Student: A tryptophan sits in the loop at the very start of this target, an F-box domain-containing protein from Agaricales. The target sequence is: MESSWHLPDEIIKEILTPALQVPDEIFSDTGSVSPFATYDESTSALLVVCKSWLRVSTPLLYNVVVLRSKAQAQALARSLCGNKLLGTFIKKLRLEGSFGPSIEKIVNLAPNITDLCLTLNIWSSDSVSGIRRAFPKMNPRRLVICDSNQRHSDNNPGRELCDALLLWIRTWNQESLIGGLAHRAES
The starting minibinder, 69 residues long, is: MEEEFREALEIGEKYLSKPDAEHVVRILWSYAKENVGDEEIGEFLKEQLAEFIRVYLFIKRLRRYGLSL

This is the structural model for those sequences.
């Protein structure tokens, strides 16, 4: 089943990059409805993938990480612990919730994060300790804040997250700040 | 213009937008013109496009259900 032709890695990468790329406007979307909320039905059929195509695709797959559930965060943390190279590919991290202690583990294993997108729209029952502990371990150049409900000061976890973020923003070498806290951060 | 190019494009368009399918097939075509004999270009395009489609569908599934390998 392997092809008799071996494409150079740069040709494979040129083909895969636009197909697998997450457009920046999608990554940095601050709207109340996540652009990543849509699910398609997928086959459960096992796909046989050529090793060279899989190898070249792996950095592209991990380049932009979007977490939408605690289960996703736990699964990623396990994968990064099992293969530490994977975390080095992560450049952009979008957190659509607080997701517990797995966030700290992920950030520990992802030293190259340059872009952070996170939401302040969290529930009063949420715990933000994991994401708060992750802040001192990162230095993003771009920060995107989704604050669609603008009521984070109405509950303790939202207030704690906002306060921690404002504190750690001052230590980061960010070049861009987009979204909800931009006015306060500039002051 | 070439029948092999058009056939590959039709296959790619089942999975991708027209511009994205053209992008993939054109890169494969350009490589094939310099590296693959004229009699083998059709087979090359079909084989390499199939490899791309398998990776594309696999990754699309991973992104929708999480990055757990």
């Amino acid at each position: 089943m392997e092809s008799s032709w071996h494409l150079p890695d740069e040709i494979i990468k040129e083909i895969l990059t636009p197909a697998l790329q997450v457009p920046d406007e999608i990554f940095s979307d601050t709207g109340s409805v996540s652009p990543f909320a849509t699910y398609d039905e997928s086959t459960s059929a096992l796909l046989v993938v050529c090793k060279s195509w899989l190898r070249v695709s792996t950095p592209l797959l991990y380049n932009v990480v979007v977490l939408r559930s605690k289960a996703q965060a736990q699964a990623l943390a396990r994968s990064l612990c099992g293969n530490k190279l994977l975390g080095t590919f992560i450049k952009k991290l979008r957190l659509e919730g607080s997701f517990g202690p797995s966030i700290e583990k992920i950030v520990n294993l992802a030293p190259n994060i340059t872009d952070l997108c996170l939401t302040l729209n969290i529930w009063s029952s949420d715990s933000v300790s994991g994401i708060r502990r992750a802040f001192p371990k990162m230095n993003p150049r771009r920060l995107v804040i989704c604050d669609s409900n603008q009521r984070h000061s109405d509950n303790n976890p939202g207030r704690e997250l906002c306060d921690a973020l404002l504190l750690w923003i001052r230590t980061w070498n960010q070049e861009s700040l987009i979204g909800g806290l931009a006015h306060r951060a500039e002051s | 213009m070439e029948e092999e190019f058009r056939e590959a494009l039709e296959i790619g368009e089942k999975y991708l937008s027209k511009p994205d399918a053209e992008h993939v097939v054109r890169i494969l075509w350009s490589y094939a013109k310099e590296n693959v004999g004229d009699e083998e270009i059709g087979e090359f395009l079909k084989e390499q496009l199939a490899e791309f489609i398998r990776v594309y569908l696999f990754i699309k599934r991973l992104r929708r259900y999480g990055l757990s390998l």
How do they meet?

Tutor: All structures and binding outcomes here are computed, not measured. The binder's second and third helices run from that tryptophan, target W5, across a largely hydrophobic surface including I15, V49 and W53. Each variant mutates the template, meaning the best binder so far.

Student: What happens to predicted binding with I27V/L28F/E51D?

Tutor: It gets far weaker. In the template's second helix, I27 and L28 pack on target I15, while E51 in the third meets target W53. The variant has no reliable pose, so the contacts cannot single out a mutation.

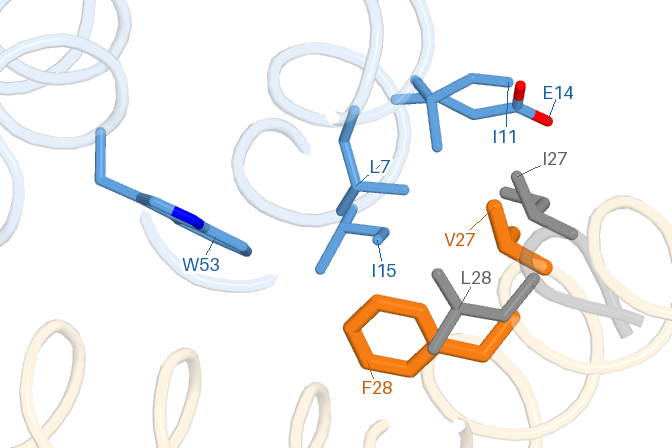
I27V and L28F near target E14 and I15, with old side chains gray, new ones orange and target residues blue. Each close-up shows one of several predicted models, with close polar atoms joined by dashes; the text follows the consensus of the predictions, so the two can differ.

Student: Is V55K predicted to be the better binder?

Tutor: No, worse, and its placement is uncertain. V55, midway along the third helix, rests on target V49 and W53. A charged lysine probably suits that greasy patch poorly.

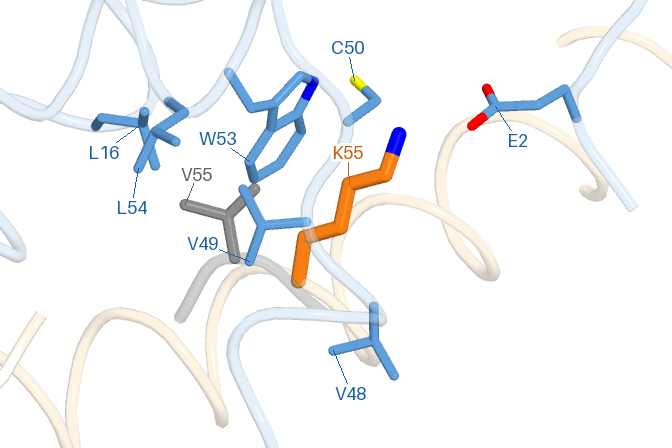
V55K beside target V49 and W53.

Student: Does I59A improve predicted recognition of the target?

Tutor: Yes, recognition improves. One turn further along, isoleucine packs on target L20, whereas alanine meets target L61. Binder V55 gains target L16, and binder Q48 and E51 hydrogen-bond to target W53 and the C50 backbone, although H23 loses its contacts. The smaller side chain may let the helix settle better. I59A enters the template.

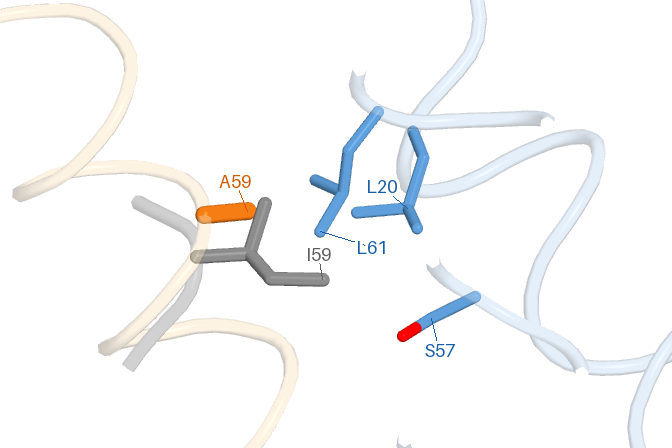
I59A with target L20, S57 and L61.

Student: Could R64Y give a tighter hold in the model?

Tutor: No, the hold stays similar. Near the third helix's end, either residue packs on target Y39 and hydrogen-bonds through its backbone to target Q72. Neither contact needs a charge, which may explain the tolerance. R64 stays.

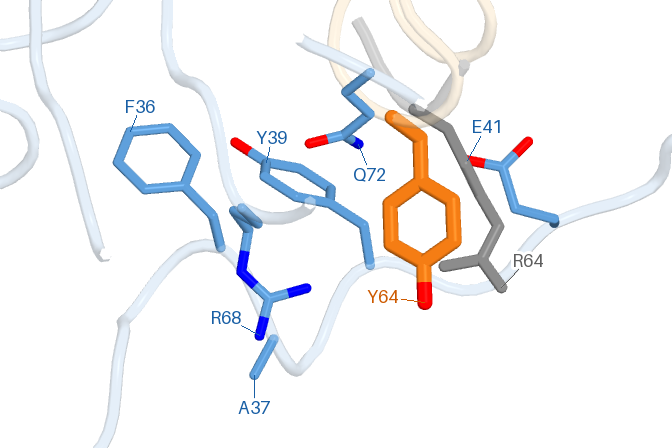
R64Y near target Y39 and Q72.

Student: Does L57A make the predicted association less stable?

Tutor: Yes, less stable. L57, in the third helix, packs on target L47, which alanine hardly reaches. Binder K60 also loses a salt bridge to target D40. Leucine's length probably helps cover this hydrophobic spot.

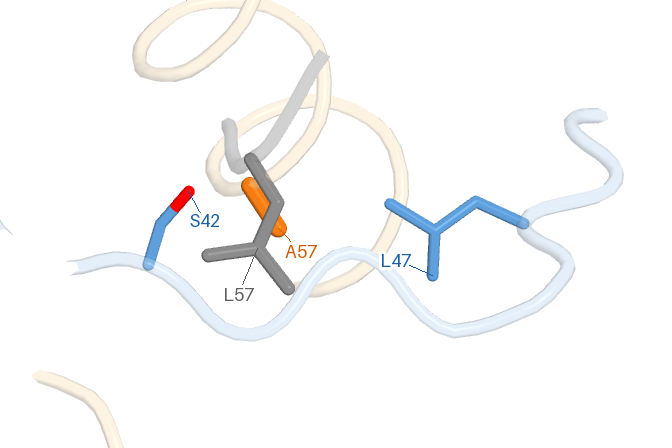
L57A beside target S42 and L47.

Student: What if we go with Q48H/R54K/V55I?

Tutor: Predicted binding is roughly unchanged, so the template stays. Histidine trades glutamine's hydrogen bonds to target S3 and W53 for packing on W5. Lysine loses arginine's faint contacts, while isoleucine keeps valine's and adds target C50. The pose shifts and binder L57 leaves target L47, so gains may offset losses.

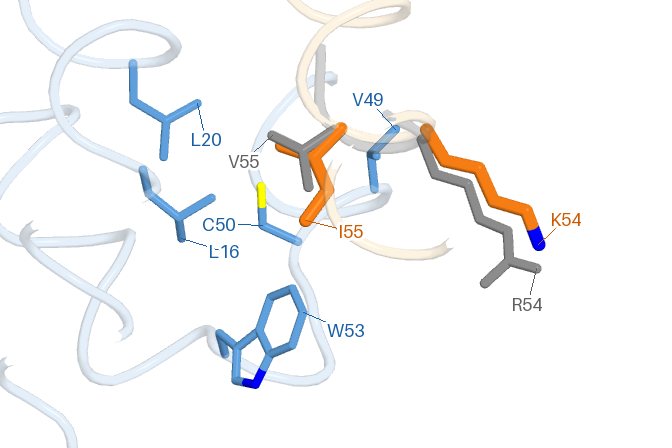
V55I and R54K near target V49, C50 and W53, with the old binder laid onto the new pose.

Student: Is F44Y predicted to bind better?

Tutor: No, worse. F44, early in the third helix, packs on target W5 and L7. Tyrosine keeps W5 and hydrogen-bonds to the target H6 backbone, but loses L7, and binder V36 leaves W5. Accommodating the hydroxyl seems to cost more packing than the bond repays.

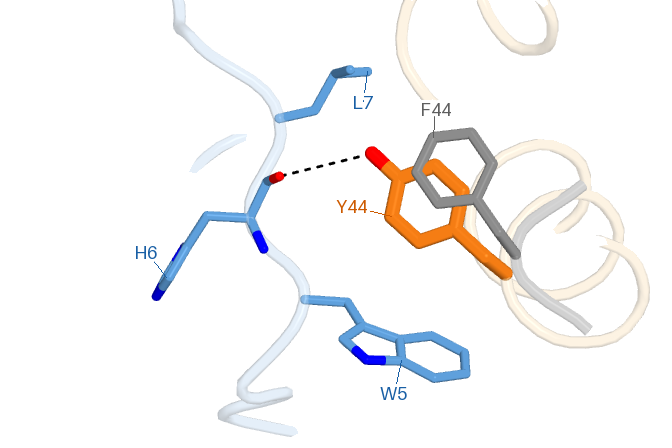
F44Y among target W5, H6 and L7.

Student: Does I27V/Q48F/L57S confer improved recognition?

Tutor: No, predicted recognition worsens. Valine keeps isoleucine's contacts with target E14 and I15. Phenylalanine packs on target W5 and L7 but cannot make glutamine's hydrogen bonds. Serine only grazes target L47, echoing L57A, though the mutations' effects cannot be separated.

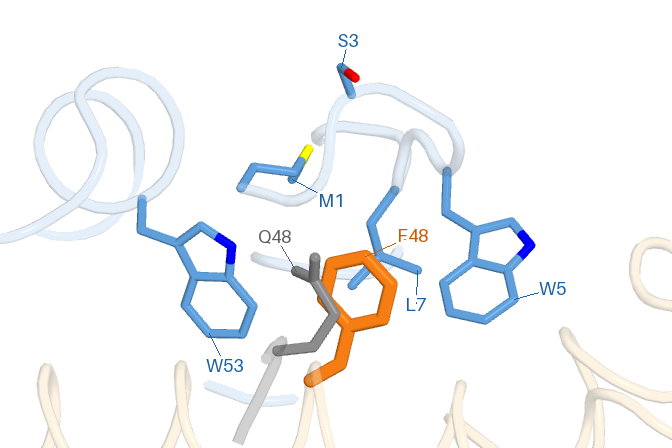
Q48F near target S3, W5, L7 and W53.

Student: Could F44I tighten the hold?

Tutor: No, a looser hold is predicted. Isoleucine keeps neither of phenylalanine's contacts, and binder E40 and E43 also leave target W5. Taken with F44Y, this suggests the pocket prefers a flat, wholly nonpolar ring.

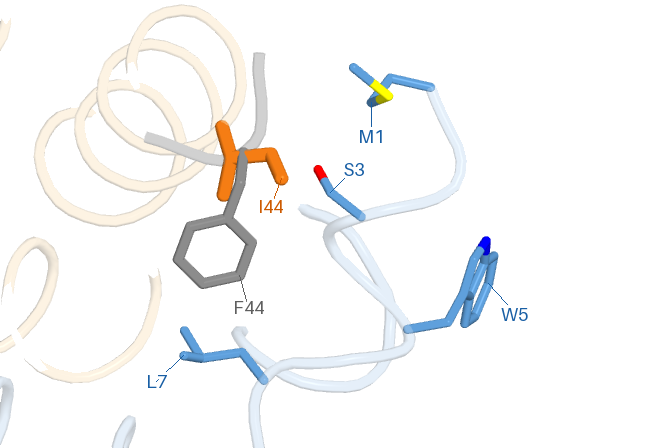
F44I beside target W5 and L7.

Student: Does E43M/F52K/R54F destabilize the modelled association?

Tutor: Yes, greatly. F52 sits centrally against target I15, L16, A19 and W53; lysine retains only I15. Methionine loosens glutamate's contact with target W5, the new F54 gains target V49, and the pose shifts. Putting charge in the hydrophobic center is a plausible cause, but it isn't isolated.

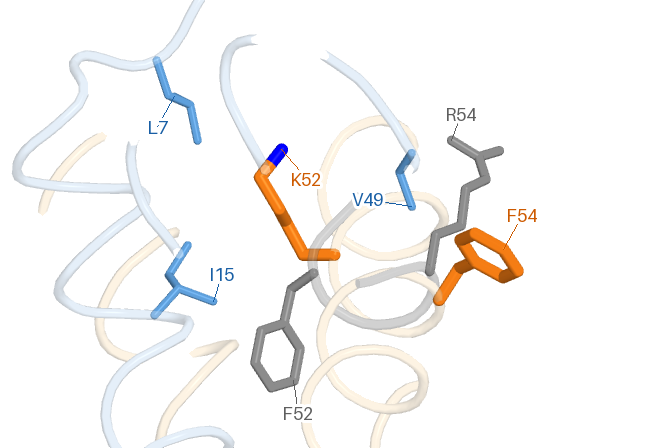
F52K and R54F near target I15 and V49, with the old binder laid onto the new pose.

Student: What happens with Y31L/F44M/L67T?

Tutor: Predicted binding gets far weaker. Leucine at 31 keeps target L7 but swaps P8 for I11. Methionine at 44 loses target L7, and threonine in the binder's tail loses leucine's already faint contacts. Binder V36, E40 and E43 leave target W5, so removing both aromatic rings may loosen that end.

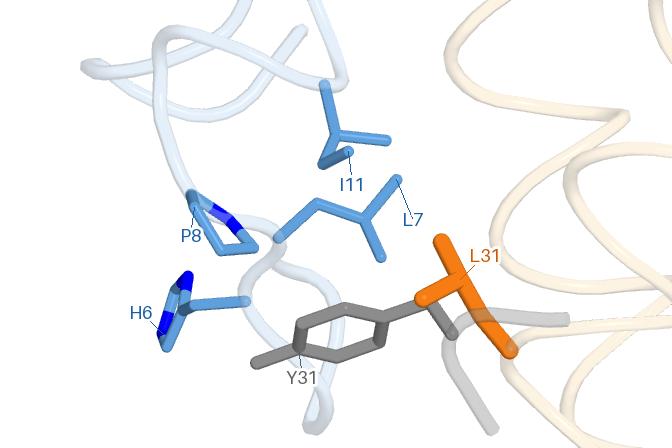
Y31L near target L7, P8 and I11.

Student: Is R54W the better binder in the predictions?

Tutor: No, far worse. Arginine only skims target L47, V48 and V49. Tryptophan packs on L47 and V49, but binder L57 loses L47. Crowding is possible, though the contacts don't explain so large a drop.

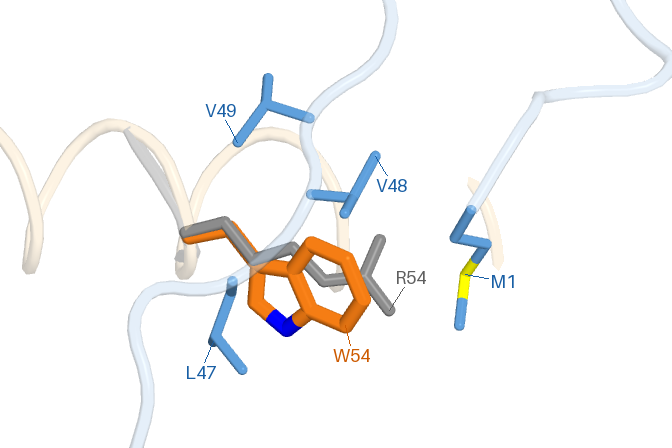
R54W beside target L47, V48 and V49.

Student: Does L67M improve recognition?

Tutor: No, predicted recognition is unaffected. The tail's leucine brushes target Y62, A75 and S79. Methionine makes a backbone hydrogen bond to S79 but no firm side-chain packing, perhaps why little changes. The template keeps leucine.

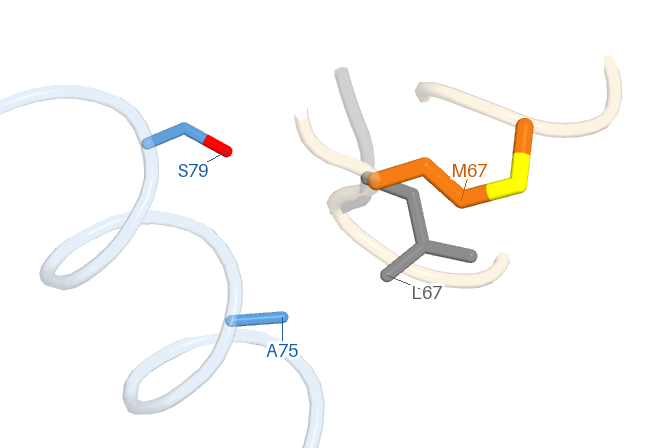
L67M near target A75 and S79.

Student: Could L62V/Y65N/L67Y give a tighter hold?

Tutor: Yes, a far tighter one is predicted. Valine gives up most of leucine's packing on target L61 and Y62, and asparagine, like the tyrosine before it, makes little contact. The new Y67 packs on target Y62, V65, L67 and L76, and hydrogen-bonds to the target V66 backbone. Its own backbone bonds to target Y62 and S79. The ring plausibly anchors the tail, though the other mutations may make room or help otherwise. All three enter the template.

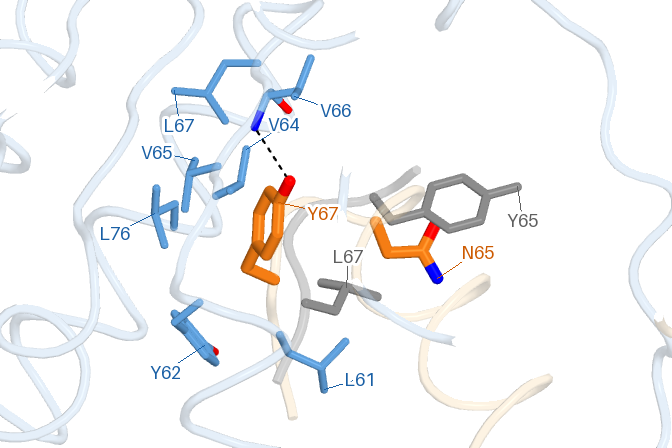
L67Y and Y65N near target Y62, V65, V66 and L76.

Student: Does I27V/G37P/K60E make the association less stable?

Tutor: Yes, much less stable in the model. Valine preserves isoleucine's contacts, while proline replaces a loop glycine and just grazes target W5. Glutamate loses lysine's faint contact with target D40, and binder E47 loses contacts with target S3 and S4. Loop stiffening or repulsion from D40 could contribute.

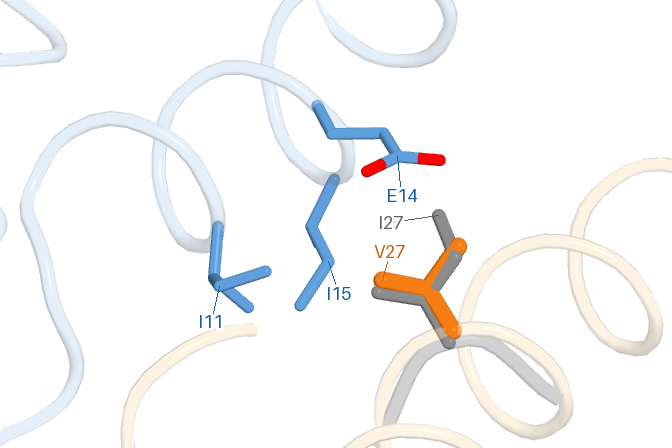
I27V beside target I11, E14 and I15.

Student: What happens to binding with E43V/E47L/E51Q?

Tutor: It is predicted to weaken sharply. Valine still meets target W5, and glutamine keeps target W53 while bonding to the C50 backbone. But leucine loses E47's hydrogen bonds to target S4 and its packing on W5, and binder Q48 loses its bond to target S3. This stretch may need polar partners, though no mutation is isolated.

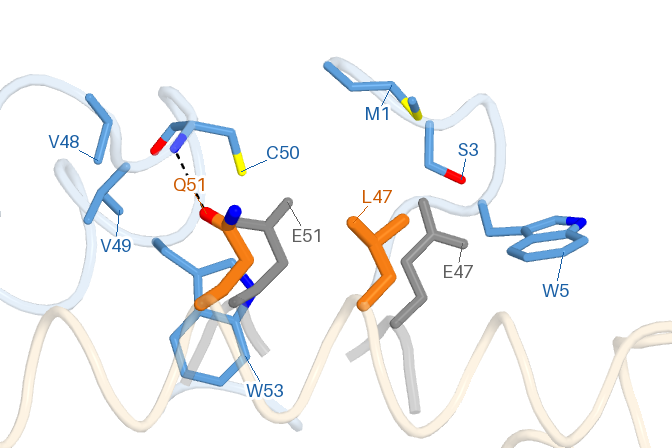
E51Q and E47L near target S3, W5, C50 and W53.

Student: Is I27V/F58W/K60Y predicted to be better?

Tutor: No, worse. Valine again keeps its contacts. Tryptophan adds target L61 to phenylalanine's V49 and L54, and tyrosine, reaching more than lysine does, packs on target Y39 and D40 and bonds to D40's backbone. Yet binder L57 loses target L47. The added bulk may disturb the fit, but the contacts leave the cause unclear.

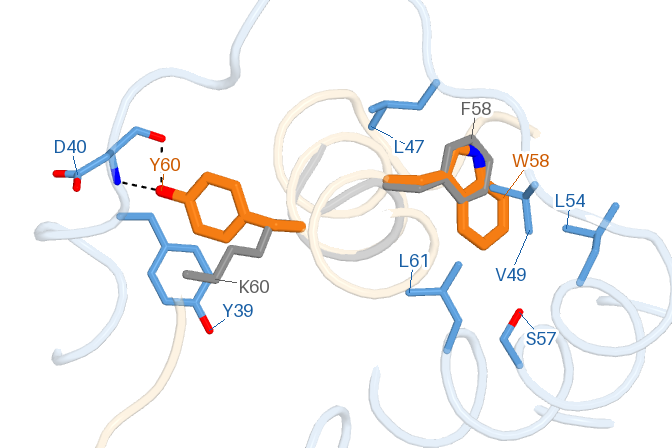
F58W and K60Y near target Y39, D40, V49, L54 and L61.

Student: Which design is best overall?

Tutor: I59A/L62V/Y65N/L67Y, predicted to bind far better than the start, with a confidently modelled interface. Its sequence is: MEEEFREALEIGEKYLSKPDAEHVVRILWSYAKENVGDEEIGEFLKEQLAEFIRVYLFAKRVRRNGYSL

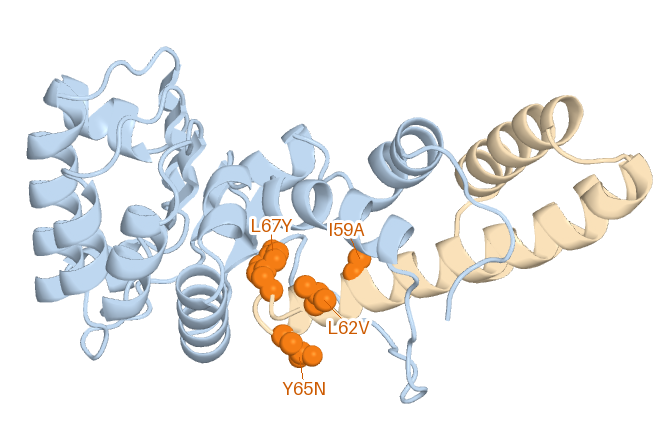
The final complex, target pale blue and binder pale orange, with side chains that differ from the start as orange spheres.

Student: So what does this target want from a binder?

Tutor: The predictions favor a hydrophobic center with contacts at both ends. Binder V24, I27 and L28 cover target I15; F52, V55 and F58 cover the patch from target L16 to V49, W53 and L54; and L57 reaches target L47. Position 59 does better with alanine than isoleucine.

At one end, target W5 and L7 favor phenylalanine at binder 44, with polar E47 and Q48 bonding to the neighboring serines. At the other, the favored tail has tyrosine at binder 67, alongside V62 and N65, filling the site by target Y62 and L76. Binder 64 tolerates arginine or tyrosine.

The predictions argue against lysine in the hydrophobic center, shortening L57, replacing F44 and putting tryptophan at 54. Larger side chains that add contacts do not reliably improve predicted binding.